Engineer: The target is the UPF0033 domain-containing protein from Cycloclasticus: MKYDITLDAKGLNCPLPLLRLKQQLQKSSPGDIIKMLATDPASHLDVGVFIDKSNHQMLRHERDDDIQCFYIKVAD

The starting nanobody, numbered sequentially along its chain, is: QLQLVETGGGLVKPGGSLRLSCVVSGFSVSPSAMAWVRQAPGKELEWVSSIFGRSGWIDYEDSVKGRFTISTDNAKNTLYLQMSSLKPEDTAVYYCARFVNPLTRETYWGQGTQVTVSS

The predicted pose of the binder on its target:
Amino acid sequence: MKYDITLDAKGLNCPLPLLRLKQQLQKSSPGDIIKMLATDPASHLDVGVFIDKSNHQMLRHERDDDIQCFYIKVAD
Amino acid sequence: QLQLVETGGGLVKPGGSLRLSCVVSGFSVSPSAMAWVRQAPGKELEWVSSIFGRSGWIDYEDSVKGRFTISTDNAKNTLYLQMSSLKPEDTAVYYCARFVNPLTRETYWGQGTQVTVSS
């Protein structure tokens, strides 16, 4: 899937992956697609709740072994 | 006061089906991030499935994909887990959960319902 920004949060534990995502969103432009990588097994729940409460859009979530990949579209 | 009450557990043979229900009070299931989490005897908690109420995004742990279906009934304020093709490794206490704060992982839990898959 095409994307504009890579956010590498592998090896980080709660709440650091989510805080990194919040920081990246603040400096990203509307329509940007962030590819976020995480290895905390519960990252999909943290990111899922955060995005569901926001205007940003979860485009895709993938798992490959221990790595979770999220594609997030930045809201207007 | 917030309550989550699970029902529908029981003993079932391999290949069988069960439907778990979680009746919720004190908040609406519709806009909430809801999940099923299970704990087998002597094991750690294992996330099974979630539904994010605003977006409608649904996710499953790999081993249950195609066998389990999460859903909600907003009129009854109830979360469901339809389980089919049950296997002995699905034996666990199943908890209904609401994820509240992703920074702290604050979560509301039900009391759990026992599912036993055995010959």

Analyst: All structures and binding outcomes here are predictions from computed interfaces, not measurements.

Engineer: Consider S50I/L103I in the binder. Does it raise, lower or preserve binding?

Analyst: It lowers predicted binding sharply. Binder S50 only grazes target L45, while binder L103 rests against target L18 and L19. With both isoleucines, no reliable bound arrangement emerges. Their branching near the backbone may fit poorly, but either mutation could be responsible, and neither is kept.

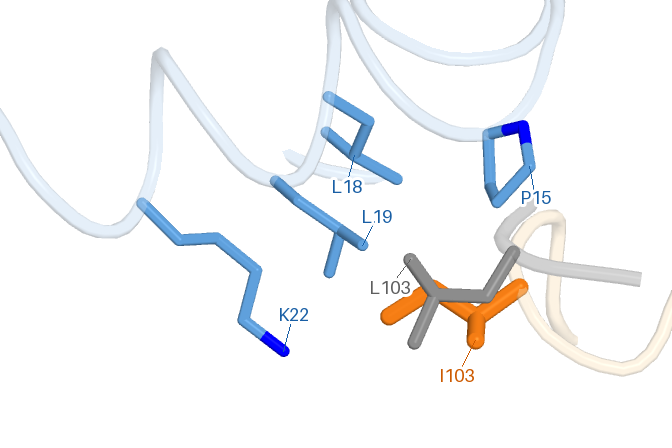
L103I near target P15, L18, L19 and K22, with the old side chain gray, the new one orange and target residues blue. Throughout, dashed lines are the polar contacts of just the one model drawn; the text goes by what most predictions agree on, which may be fewer bonds.

Engineer: Would D59Y tighten or loosen the grip on the target?

Analyst: Likely neither, by the predictions, so D59 stays. In CDR2, the aspartate hydrogen-bonds to target H61 and forms a salt bridge with target R63. Tyrosine instead lies against target H44 and H61 and hydrogen-bonds to R63. Binder W47 also loses target R63, and binder P102 loses target F50, so gains and losses may cancel.

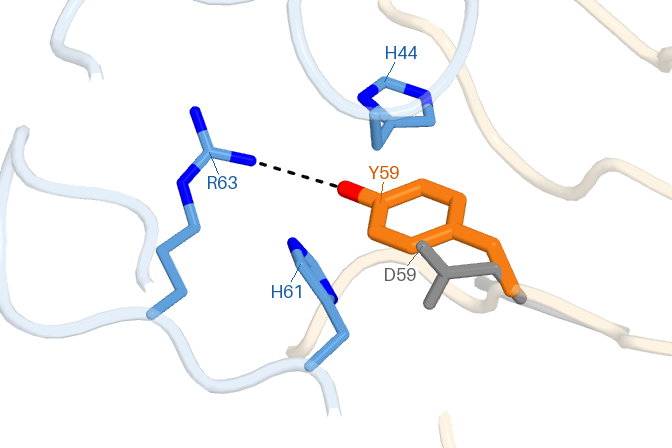
D59Y beside target H44, H61 and R63.

Engineer: How does F99L compare in affinity with the best design so far?

Analyst: It is predicted to outperform it, and is carried forward. Both side chains at this CDR3 position sit against L45 and V49 on a target helix. The partners are unchanged, so the contacts alone don't explain the gain. The smaller, more flexible leucine may fit that hydrophobic surface more comfortably.

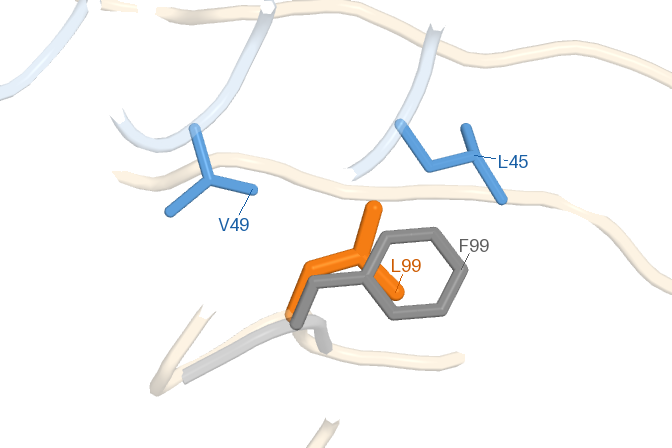
F99L with target L45 and V49.

Engineer: Suppose someone swaps in P102R. Is that an upgrade for binding?

Analyst: No, a large predicted downgrade, so proline stays. This CDR3 residue nestles among target L18, D46, V49 and F50, whereas the arginine variant has no convincing placement. A long, charged side chain probably suits this mostly hydrophobic site poorly, and the loop may also need proline's rigidity.

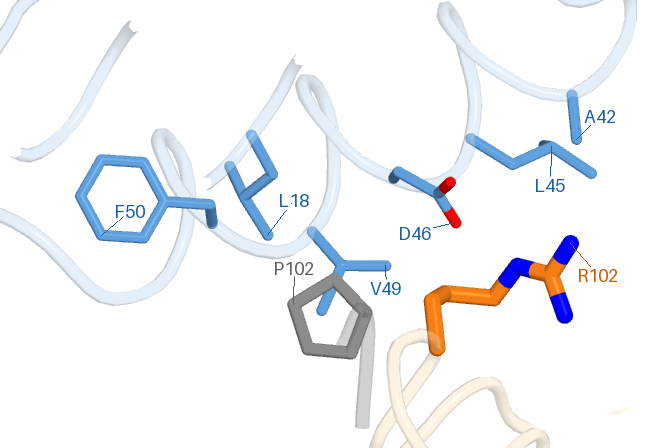
P102R among target L18, A42, L45, D46, V49 and F50.

Engineer: Take L103Q. Does binding rise, fall or hold?

Analyst: It falls steeply in the prediction, and leucine is retained. Leucine in CDR3 covers target L18 and L19, but with glutamine the complex cannot be modelled with confidence. The two are similar in size, which suggests that a polar amide is a poor partner for those target leucines.

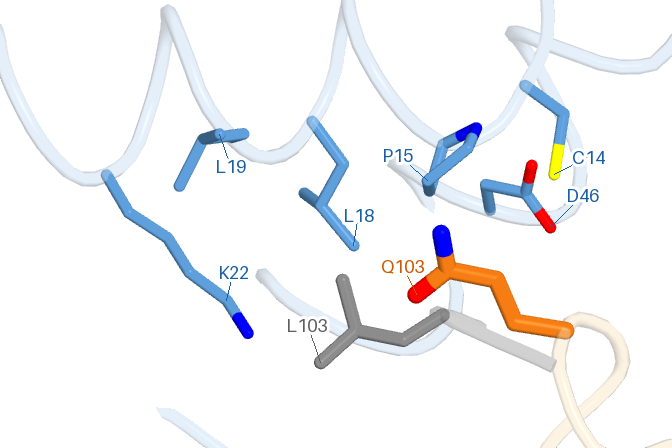
L103Q near target residues including P15, L18, L19 and K22.

Engineer: Would P31T/L99F strengthen or weaken the hold?

Analyst: Weaken it, as computed, so the pair is dropped. In CDR1, proline and threonine alike only brush target D52. At binder position 99, phenylalanine keeps target L45 but here loses V49. Undoing the earlier leucine gain is the likely cause, though this step doesn't isolate the threonine's effect.

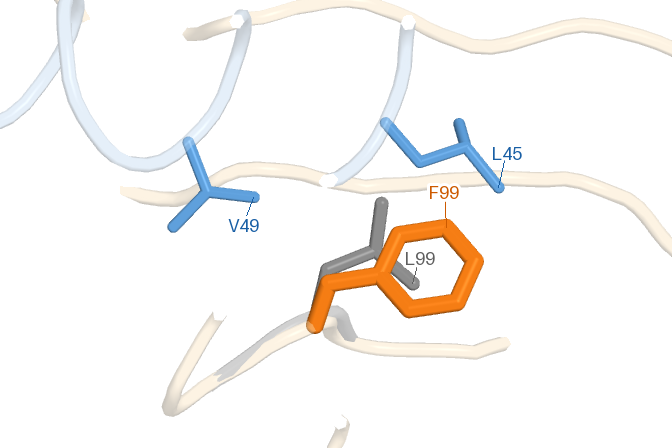
L99F with target L45 and V49.

Engineer: Where does S50A stand in affinity against the best design so far?

Analyst: Its predicted affinity falls short, and serine stays. Either residue at this CDR2 position makes only marginal contact with target L45. With alanine, however, the binder's framework residue W47 no longer presses against L45. The serine hydroxyl may help position its neighbours, so a residue can matter with little contact of its own.

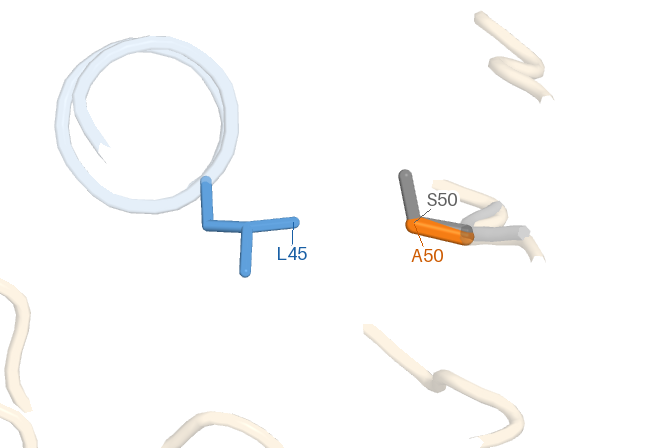
S50A next to target L45.

Engineer: Say A33V/D59W goes in. Is that an upgrade?

Analyst: No, a severe downgrade in modelled binding, and both are discarded. Binder A33, in CDR1, lies just within reach of target V49 and D52, while binder D59 bonds with target H61 and R63. The double mutant finds no dependable docking position. Both mutations add bulk and one removes a salt bridge, but their effects can't be separated.

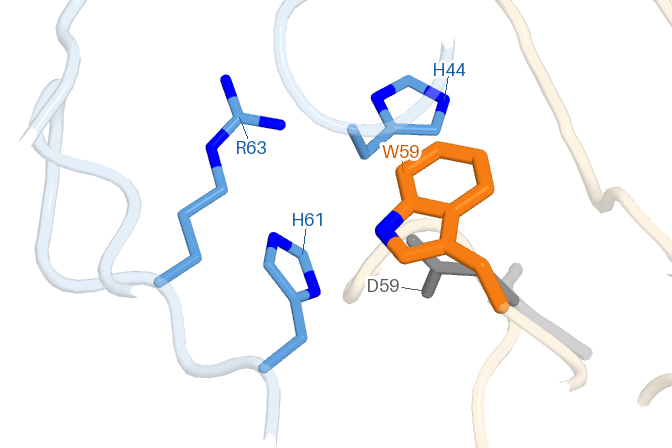
D59W beside target H44, H61 and R63.

Engineer: Consider D59S. Does it raise, lower or preserve binding?

Analyst: It is expected to lower it, so aspartate remains. Serine gives up the salt bridge to target R63 and the hydrogen bond to target H61, which it scarcely reaches. Tyrosine offers replacement contacts at this position, whereas serine seems too short to do so.

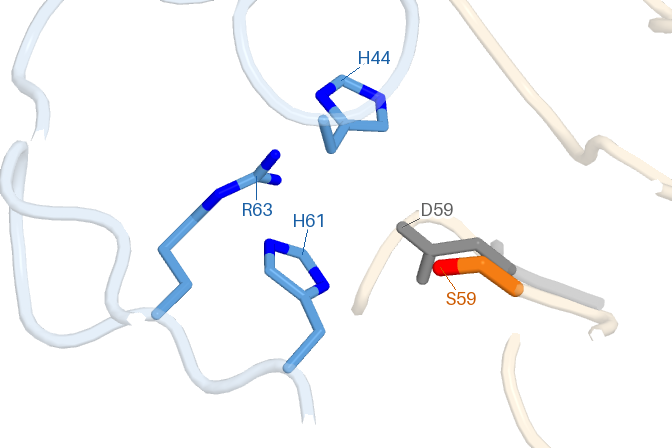
D59S beside target H44, H61 and R63.

Engineer: Would L99F/L103E tighten or loosen the grip?

Analyst: Loosen it greatly, the prediction says, and neither is adopted. Glutamate gains a salt bridge to target K22 but abandons target L18 and L19. Phenylalanine again misses target V49, and binder R105 loses its packing against target D46. The new charge pair apparently cannot repay the lost packing, though both mutations may share the cost.

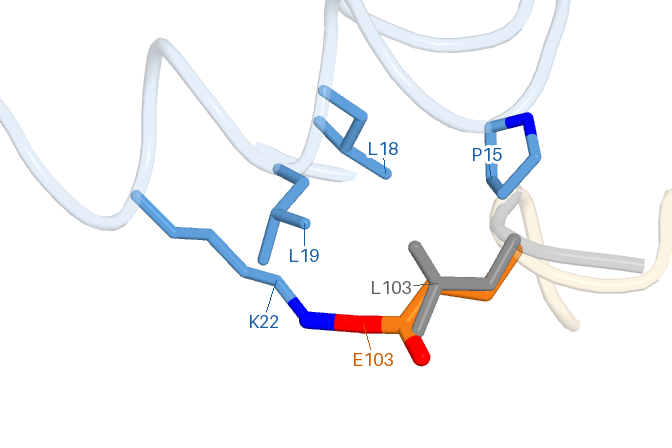
L103E near target P15, L18, L19 and K22.

Engineer: I would like to know how L99V compares with the best design so far.

Analyst: It falls far short in computed affinity, so leucine stays. Leucine spans target L45 and V49, while the valine variant yields no trustworthy complex. Valine is also hydrophobic, but shorter and branched nearer the backbone, so reach and shape probably matter here.

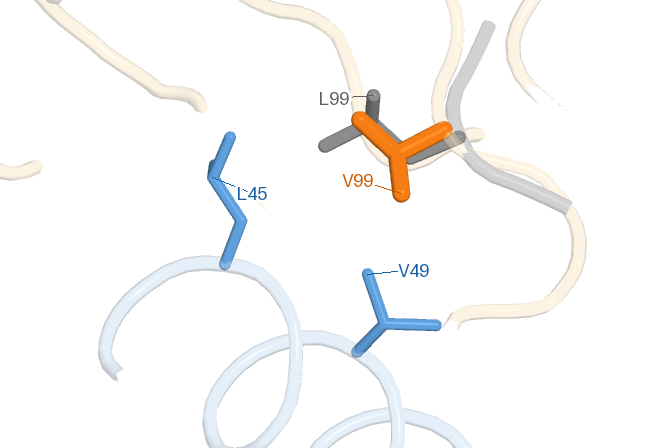
L99V with target L45 and V49.

Engineer: Suppose L103F is swapped in. Would binding benefit?

Analyst: Yes, it is a predicted upgrade, and it joins L99 in the best design so far. Phenylalanine keeps leucine's contacts with target L18 and L19 and extends to target P15 and F50. The broader ring plausibly covers more of this hydrophobic patch without burying a polar group.

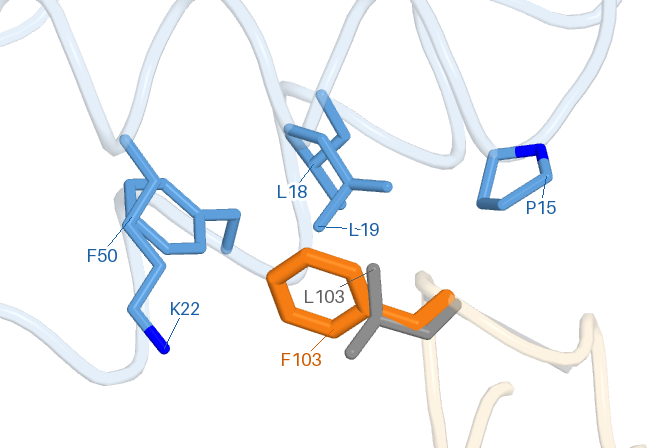
L103F among target P15, L18, L19, K22 and F50.

Engineer: Take F52Y/D59E. Does binding go up, go down or stay level?

Analyst: Predicted binding goes up, and both CDR2 mutations are carried forward. Tyrosine keeps phenylalanine's contacts with target G48, V49 and D52 but leaves L45. Where aspartate pairs with target R63, the longer glutamate leans on target H61 and hydrogen-bonds to it. Binder W57 shifts from target G48 and H61 to target L59, and binder W47 loses target R63. The loop may sit better overall, but neither mutation can be credited alone.

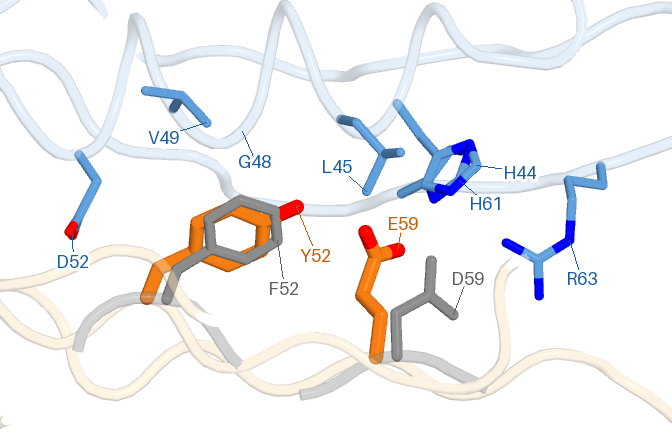
F52Y/D59E with target H44, L45, G48, V49, D52, H61 and R63.

Engineer: Would F103Y make the grip tighter or looser?

Analyst: Looser, as modelled, so phenylalanine is kept. Both rings meet target L18, L19 and F50, and in this comparison only tyrosine holds target P15. Elsewhere, binder R54 loses a hydrogen bond to the backbone of target K53. That loss may contribute, as may the cost of placing a hydroxyl against a nonpolar patch.

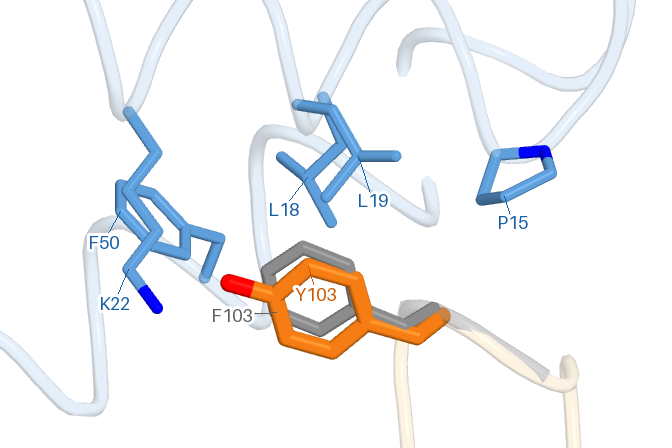
F103Y among target P15, L18, L19, K22 and F50.

Engineer: How does Y52F/E59Y compare in affinity with the best design so far?

Analyst: It is predicted to trail by a wide margin, so Y52 and E59 stay. Either ring at binder position 52 contacts target G48, V49 and D52. Binder Y59 lies against target H44 and H61 but lacks glutamate's hydrogen bond. Binder W47 loses target H44, binder R54 loses its bond to target K53, and binder W57 returns from target L59 to G48 and H61. The new tyrosine may disturb its neighbours, though the mutations aren't separated here.

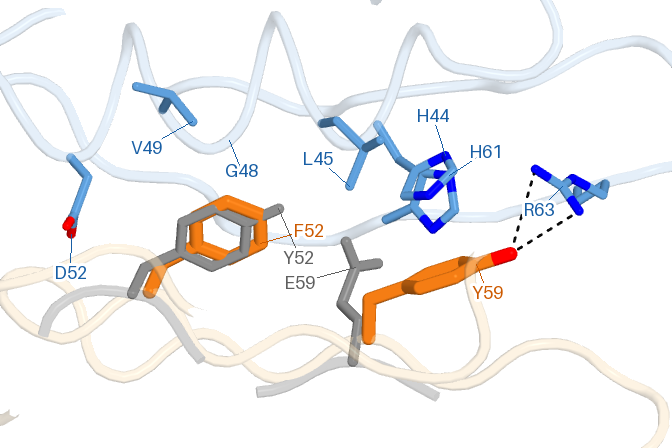
Y52F/E59Y with target H44, L45, G48, V49, D52, H61 and R63.

Engineer: Suppose someone puts in P31S. Is that an upgrade?

Analyst: No, more of a wash in the predictions, and proline stays. It only skims target D52, and serine makes no lasting contact with the target. This CDR1 position seems too peripheral for the swap to matter much.

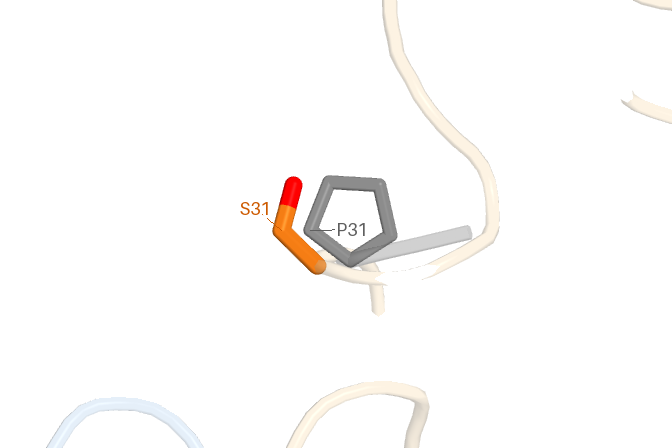
P31S, with no target residue close enough to be drawn.

Engineer: Consider Y52F/P102V. Does it raise, lower or preserve binding?

Analyst: It lowers expected binding drastically, and is set aside. Binder Y52 lies along target G48, V49 and D52, and binder P102 tucks among target L18, D46, V49 and F50. With both replaced, no credible binding mode appears. The resemblance to P102R points to the loss of proline, but Y52F may contribute.

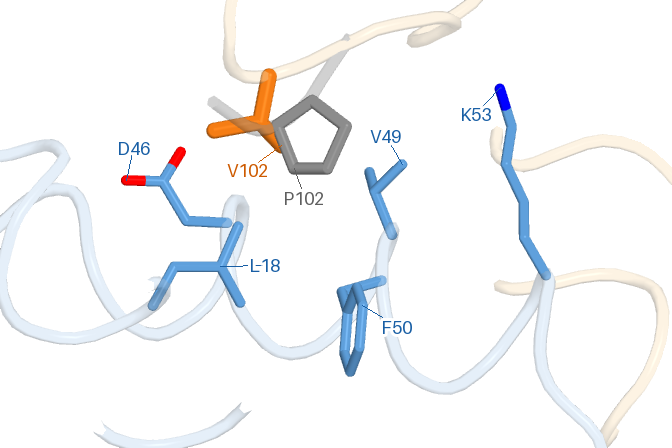
P102V among target L18, D46, V49, F50 and K53.

Engineer: Which design ranks highest overall?

Analyst: The one carrying F52Y/D59E/F99L/L103F, which has a confidently modelled interface and is predicted to bind far better than the start: QLQLVETGGGLVKPGGSLRLSCVVSGFSVSPSAMAWVRQAPGKELEWVSSIYGRSGWIEYEDSVKGRFTISTDNAKNTLYLQMSSLKPEDTAVYYCARLVNPFTRETYWGQGTQVTVSS

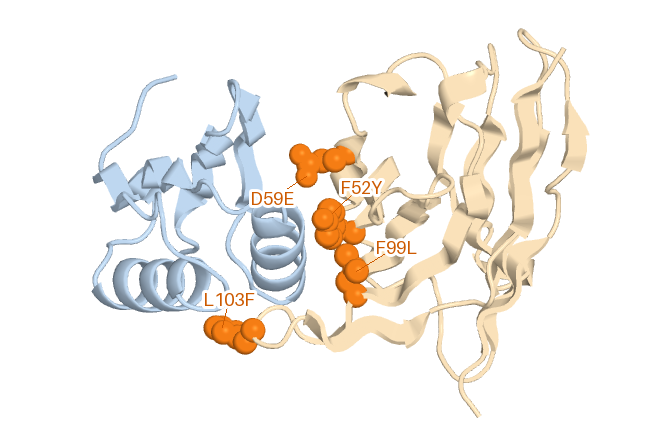
The whole final complex, with the target pale blue, the binder pale orange and the side chains that differ from the start as orange spheres.

Engineer: What does this target want from a binder?

Analyst: The predictions favor closely fitted hydrophobic side chains in CDR3: leucine at 99 against target L45 and V49, proline at 102 among target L18, V49 and F50, and phenylalanine at 103 over target L18, L19 and F50. In CDR2 they favor serine at 50, and tyrosine at 52 together with a glutamate at 59 that hydrogen-bonds to target H61.

Other modelled contacts surround these, though no step tests them directly. Binder G53, R54 and S55 hydrogen-bond to target D52, and the backbone of binder V100 to target K53. Salt bridges link binder R105 to target D40 and D46, and binder D62 to target R63. Binder W47 covers target H44 and L45, while binder W57 lies along the target strand from M58 to R60.

On the binder, the predictions argue against replacing P102, putting polar or charged groups at 103, using valine or phenylalanine at 99, trimming 50 to alanine or shortening 59 to serine. Extra bulk at 33 or 50 is also suspect, though that evidence comes only from paired mutations.